Biochemist: The target is a DUF465 domain-containing protein from Rhodobacterales.

Target sequence: MLVDDKKRKMDRTAVLQVELATMRQQHRDLDMAIDAIHETANPDMLTLQRLKRQKLAIKDEISRLEDEITPDIIA

Starting minibinder sequence: SLEEIEEIFRRLFRRITRRFSELEDIAADLDESQARVLYRFLNRSRRAFMRRFREVIERYLEEEEEEEEEES

Structural biologist: Every structure and binding outcome here comes from computation, not from experiment.

Biochemist: If I change the binder by R to L at position 44, F to E at position 49 and Y to H at position 60, does predicted binding go down?

Structural biologist: Yes, it drops sharply, and no reliable complex emerges. In the starting binder's second helix, F49 rests against target T22, while R44 and Y60 only graze target Q25 and D11. Losing the aromatic packing may contribute, but the three changes can't be separated.

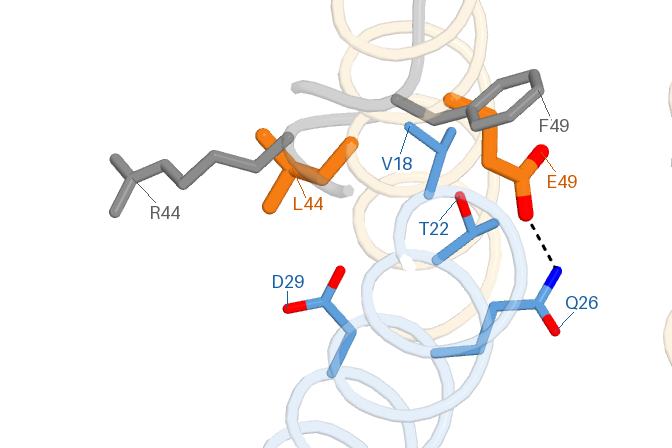
F to E at position 49 and R to L at position 44, with old side chains gray, new ones orange, and target V18, T22, Q26 and D29 blue. Each close-up shows one of several predicted models, with close polar atoms joined by dashes; the text follows the consensus of the predictions, so the two can differ.

Biochemist: Do R to V at position 19, D to V at position 29, Q to K at position 34 and Y to K at position 60 tighten or loosen the modelled complex?

Structural biologist: They loosen it greatly, leaving the binder's placement uncertain. Originally, binder R19 hydrogen-bonds to target Q54, binder D29 forms a salt bridge with target R50, and binder Q34 bonds to the target backbone at N42 and D44. Disturbing so much polar pairing at once is plausibly costly.

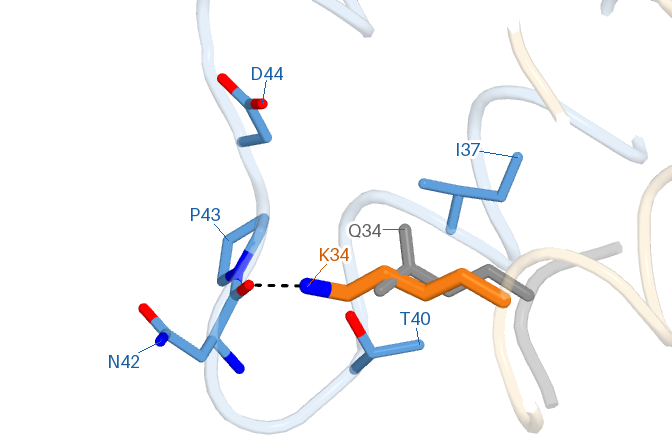
Q to K at position 34, with target I37, T40, N42, P43 and D44.

Biochemist: L to F at position 30: keep or toss?

Structural biologist: Keep; predicted binding improves, making this the running best. In the loop between the binder's helices, leucine contacts just target T47. Phenylalanine also reaches target I37, D44, L48 and L51, so its broad ring appears to fill a largely hydrophobic patch that leucine leaves open.

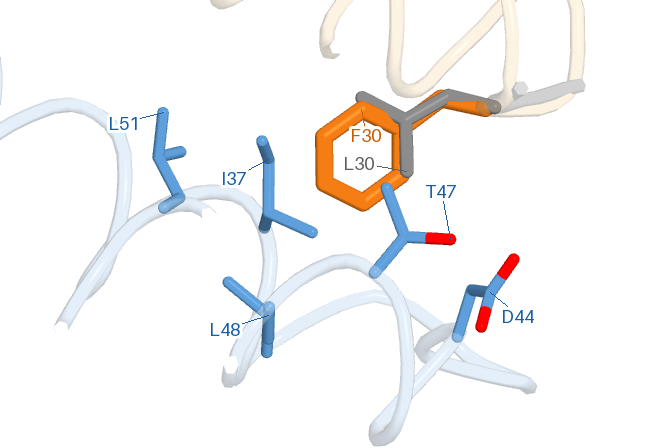
L to F at position 30, with target I37, D44, T47, L48 and L51.

Biochemist: Take L to I at position 12, I to Q at position 26, F to R at position 41 and R to L at position 52. Is that variant predicted to bind more strongly than the running best?

Structural biologist: No, far more weakly, with no dependable docking. Binder L12 normally lies against target V15, V18 and E19, binder I26 against target R50, L51 and Q54, and binder F41 against target D29, M32 and A33. Making the latter two polar probably spoils their packing, and leucine can't reproduce binder R52's hydrogen bond to target Q25.

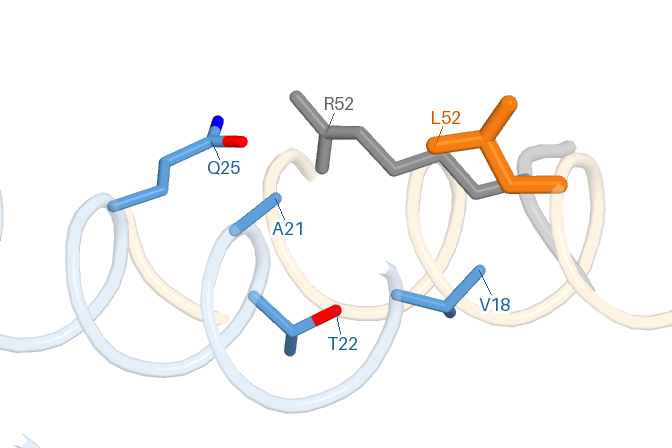
R to L at position 52, laid onto the earlier design's pose, with target V18, A21, T22 and Q25.

Biochemist: So if I introduce F to T at position 30, does binding go down?

Structural biologist: Yes, it is predicted to drop. Threonine hydrogen-bonds to target D44 and T47 but gives up the ring's reach to target I37, L48 and L51. The new bonds apparently don't repay the lost hydrophobic coverage.

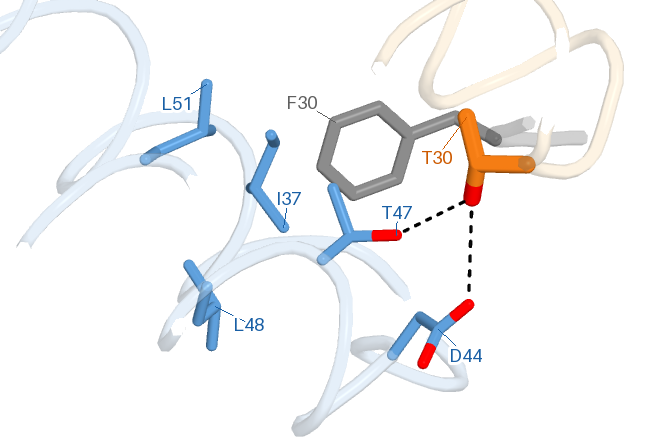
F to T at position 30, with target I37, D44, T47, L48 and L51.

Biochemist: In the model, do L to N at position 12, R to M at position 19, F to M at position 30 and F to E at position 49 tighten or loosen the complex?

Structural biologist: They loosen it. Binder N12 loses target V15 and V18, and binder M30 retains only target I37 and T47. Binder M19 keeps the arginine's packing, and binder E49 even gains hydrogen bonds to target Q26. Thinner hydrophobic contact seems the likeliest cause, though no change is isolated.

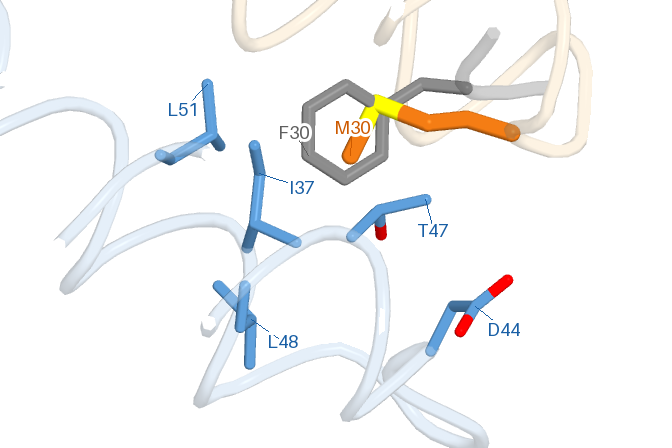
F to M at position 30, with target I37, D44, T47, L48 and L51.

Biochemist: I to L at position 16, F to L at position 20, A to L at position 48 and E to Q at position 63: keep or toss?

Structural biologist: Toss; predicted binding worsens. Binder L16 loses isoleucine's contact with target T22, while position 20 still only brushes target Q26. Binder L48 gains target Q25, and binder Q63 removes a negative charge near target D11. Those gains may be outweighed along the first helix, where binder F9 and L12 also lose target V15 and V18, respectively.

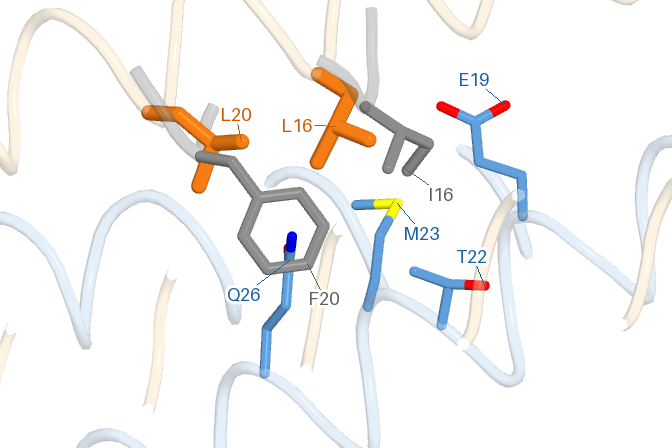
I to L at position 16 and F to L at position 20, with target E19, T22, M23 and Q26.

Biochemist: Is the variant with I to M at position 5, Y to L at position 39 and F to Y at position 41 a stronger binder than the running best?

Structural biologist: Yes, it is predicted to be stronger, and all three changes carry forward. Binder M5 settles against target D11, which isoleucine hardly reached, and binder E67 gains packing with target K7. Binder Y41 keeps target D29, M32 and A33, and position 39 makes no lasting contact either way. Methionine's longer reach may help, but the credit belongs to the set.

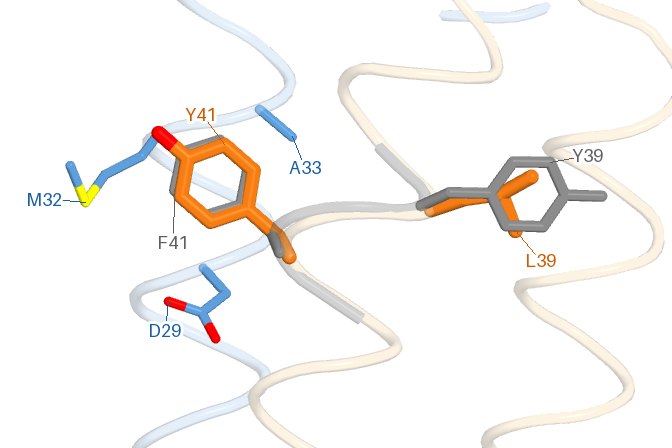
F to Y at position 41 and Y to L at position 39, with target D29, M32 and A33.

Biochemist: If I introduce Q to Y at position 34, does predicted binding go down?

Structural biologist: Yes, steeply. Early in the binder's second helix, glutamine hydrogen-bonds to a target loop's backbone at N42 and D44. Tyrosine loses those bonds, though it still bonds to target T40 and contacts target I37 and P43. Binder V37 also loses target I37, and binder S45 its bond to target D29, suggesting that the bulky ring displaces the helix.

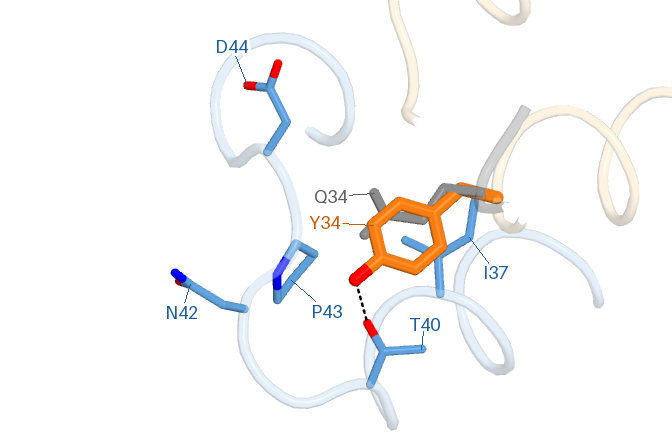
Q to Y at position 34, with target I37, T40, N42, P43 and D44.

Biochemist: Does Q to M at position 34 tighten or loosen the modelled complex?

Structural biologist: It loosens it. Methionine lies against target I37 and P43 but makes none of glutamine's hydrogen bonds. My inference is that a long side chain sits poorly beside this target loop unless it can pair with the backbone.

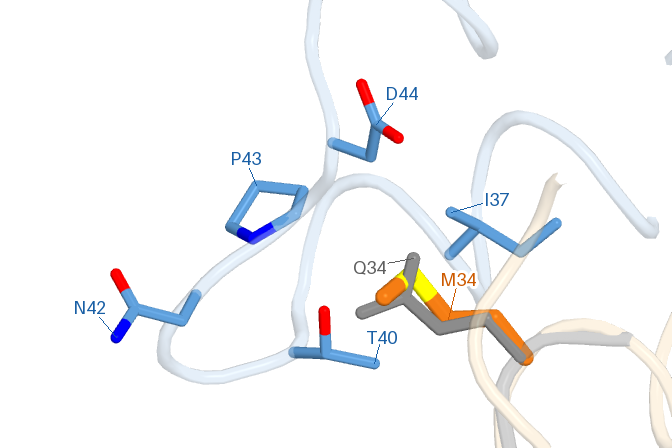
Q to M at position 34, with target I37, T40, N42, P43 and D44.

Biochemist: I to W at position 26: keep or toss, binding-wise?

Structural biologist: Toss; predicted binding is much worse, and the model can't place the binder with confidence. Late in the first helix, isoleucine nestles among target R50, L51 and Q54. Tryptophan is hydrophobic too, but probably too large for that space.

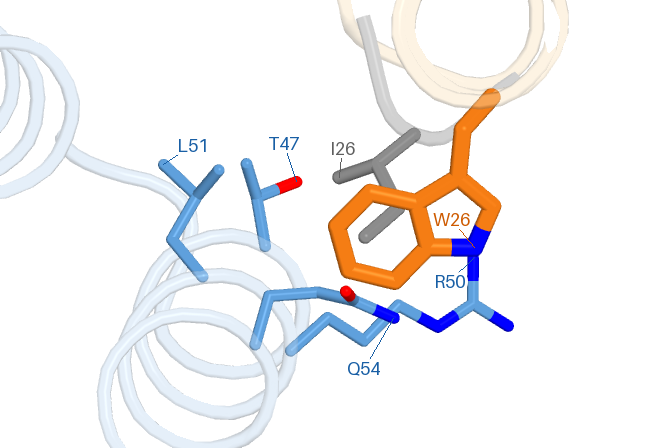
I to W at position 26, with target T47, R50, L51 and Q54.

Biochemist: Is the variant with E to K at position 64 stronger than the running best?

Structural biologist: No, predicted binding is about equivalent, so it isn't adopted. Glutamate only skims target K7, and lysine finds no steady partner. Binder R52 gains a hydrogen bond to target Q25, without evident benefit. Charge at this peripheral position seems to matter little.

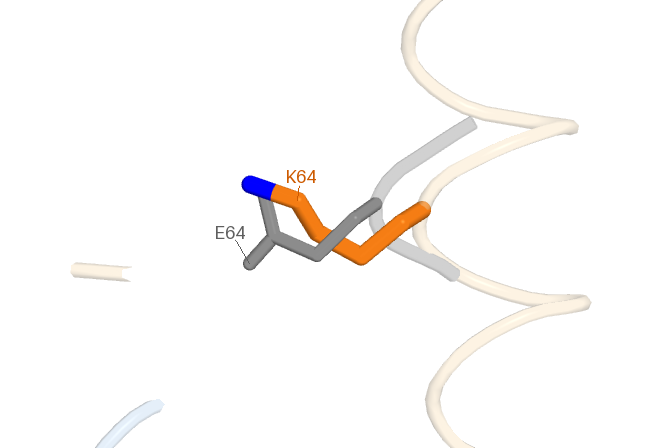
E to K at position 64, with no target residue close enough to be drawn.

Biochemist: If I introduce I to R at position 26, does binding go down?

Structural biologist: Yes, the predicted drop is large, with no convincing bound arrangement. Arginine would bring a long, positive side chain beside target R50 and hydrophobic L51. Together with the tryptophan result, this suggests that the site needs something compact and nonpolar.

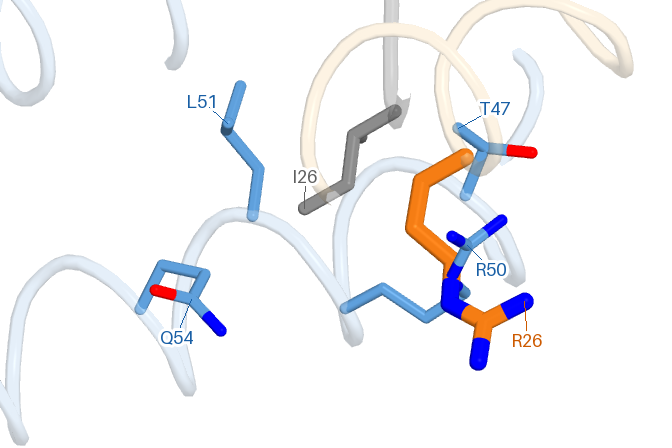
I to R at position 26, laid onto the earlier design's pose, with target T47, R50, L51 and Q54.

Biochemist: Do R to M at position 19, F to L at position 30 and E to D at position 63 tighten or loosen the computed complex?

Structural biologist: They loosen it. Binder M19 adds target M23 and Q26, and binder D63 no longer crowds the like charge of target D11. However, binder L30 loses target I37, L48 and L51. That reversal is the likely cause, since phenylalanine beats leucine there as a single change.

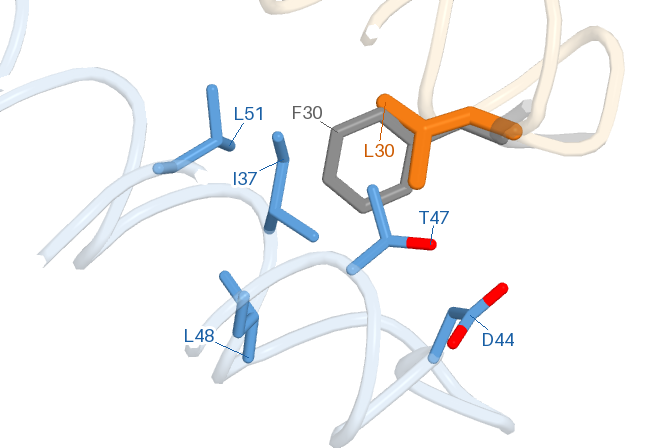
F to L at position 30, with target I37, D44, T47, L48 and L51.

Biochemist: E to V at position 22, V to I at position 37, V to L at position 56 and Y to F at position 60: keep or toss?

Structural biologist: Keep; predicted binding improves, and all four join the running best. Binder V22 packs against target Q54, which glutamate only grazed. Binder I37 trades target A33 for A36 while retaining target I37, and binder L56 adds target V15 to A14 and V18. Binder F60 has less contact with target D11 than tyrosine did. A better nonpolar fit overall may explain the gain.

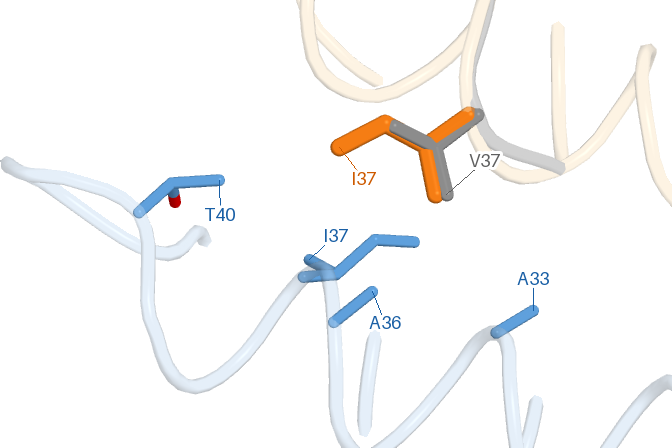
V to I at position 37, with target A33, A36, I37 and T40.

Biochemist: Is the variant with M to I at position 5, I to A at position 8 and R to D at position 59 a stronger binder?

Structural biologist: No, it is predicted to be roughly equal, and the running best stands. Binder I5 still meets target D11, binder A8 largely withdraws from target V15, and binder D59 loses faint contacts with target M10 and A14. This end of the interface appears forgiving, and methionine looks dispensable here.

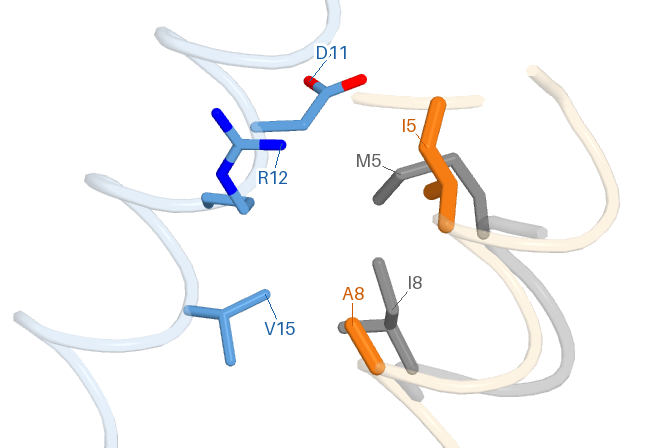
M to I at position 5 and I to A at position 8, with target D11, R12 and V15.

Biochemist: So if I introduce F to I at position 9, does predicted binding go down?

Structural biologist: No, it holds about steady, and the change isn't carried forward. The side chain switches from target V15 to M10, which binder M5, L56 and F60 now also contact. Meanwhile, binder F49 and R52 lose target V18, and binder L56 loses target A14. The gains and losses seem to cancel.

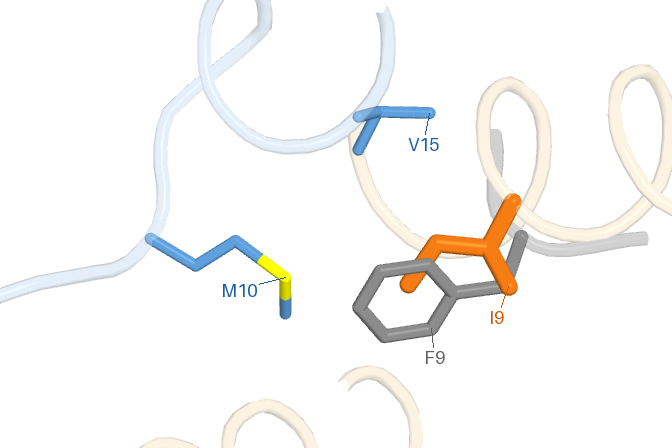
F to I at position 9, with target M10 and V15.

Biochemist: In the model, do R to K at position 44, F to A at position 49, F to A at position 53 and L to I at position 56 tighten or loosen the complex?

Structural biologist: They loosen it. Binder K44 lacks arginine's salt bridge to target D29, binder A49 keeps target T22 but loses V18, and binder I56 loses target A14 and V15. Binder position 53 scarcely reaches the target either way. The cost plausibly accumulates along the second helix.

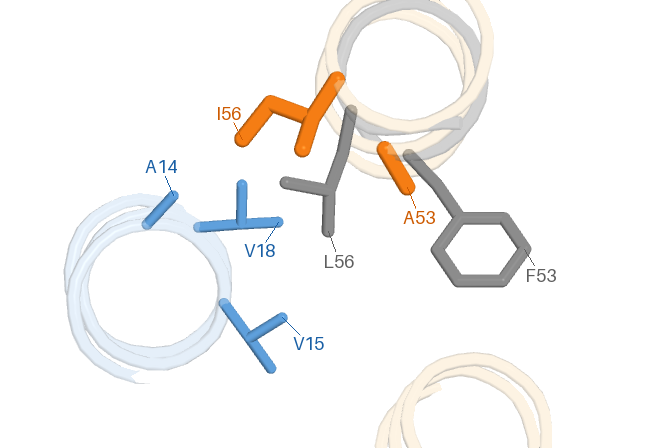
L to I at position 56 and F to A at position 53, with target A14, V15 and V18.

Biochemist: I to Q at position 8, R to K at position 15 and Q to S at position 34: keep or toss?

Structural biologist: Either; predicted binding is about the same, so the running best stays. Binder Q8 has little hold on target V15, while binder K15 keeps the salt bridge to target E19 and adds one to target E61. Binder S34 still touches target I37 but loses the backbone bonds. Either a small residue can do without them, or the lysine compensates.

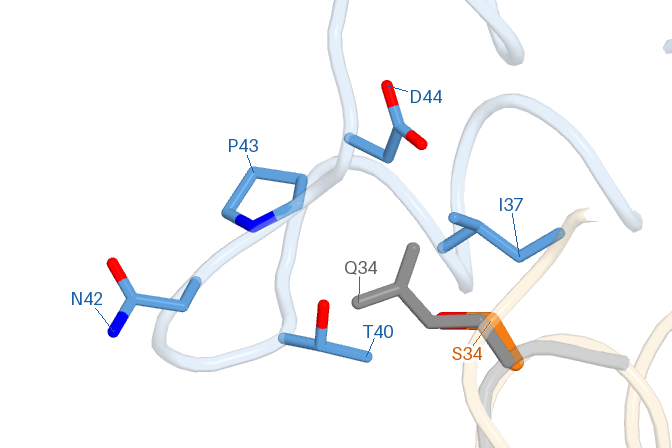
Q to S at position 34, with target I37, T40, N42, P43 and D44.

Biochemist: Which design is best overall?

Structural biologist: The binder carrying M5, V22, F30, I37, L39, Y41, L56 and F60. It is predicted to bind far better than the start, with a confidently modelled interface.

Final sequence: SLEEMEEIFRRLFRRITRRFSVLEDIAADFDESQARILLRYLNRSRRAFMRRFRELIERFLEEEEEEEEEES

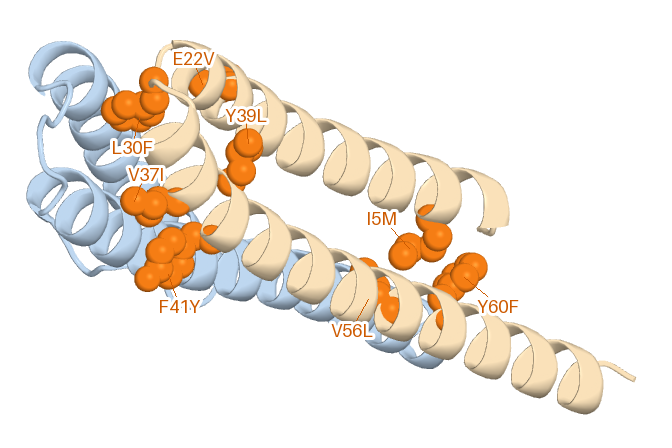
The whole final complex, with the target pale blue, the binder pale orange, and side chains that differ from the start as orange spheres.

Biochemist: What does this target want from a binder?

Structural biologist: The predictions favor well-fitted hydrophobic side chains along both binder helices and the loop between them. The clearest preferences are phenylalanine at position 30, covering target I37, T47, L48 and L51, and compact isoleucine at position 26, against target R50, L51 and Q54. At binder position 34, glutamine suits the target loop's backbone, though serine is tolerated in one combination.

Grouped changes give more tentative support to nonpolar binder residues at positions 12, 16, 49 and 56, facing the target stretch from A14 to T22, and at positions 22 and 37, along with an aromatic ring at 41. Around that packing, binder R15, D29 and R44 pair with target E19, R50 and D29, respectively. Binder positions 5, 8, 9, 59 and 64 appear more permissive.

The predictions argue against tryptophan or arginine at binder position 26, smaller replacements for the ring at 30, tyrosine or methionine at 34, and trimming several packing side chains at once. Extra hydrogen bonds shouldn't be expected to make up for lost hydrophobic coverage.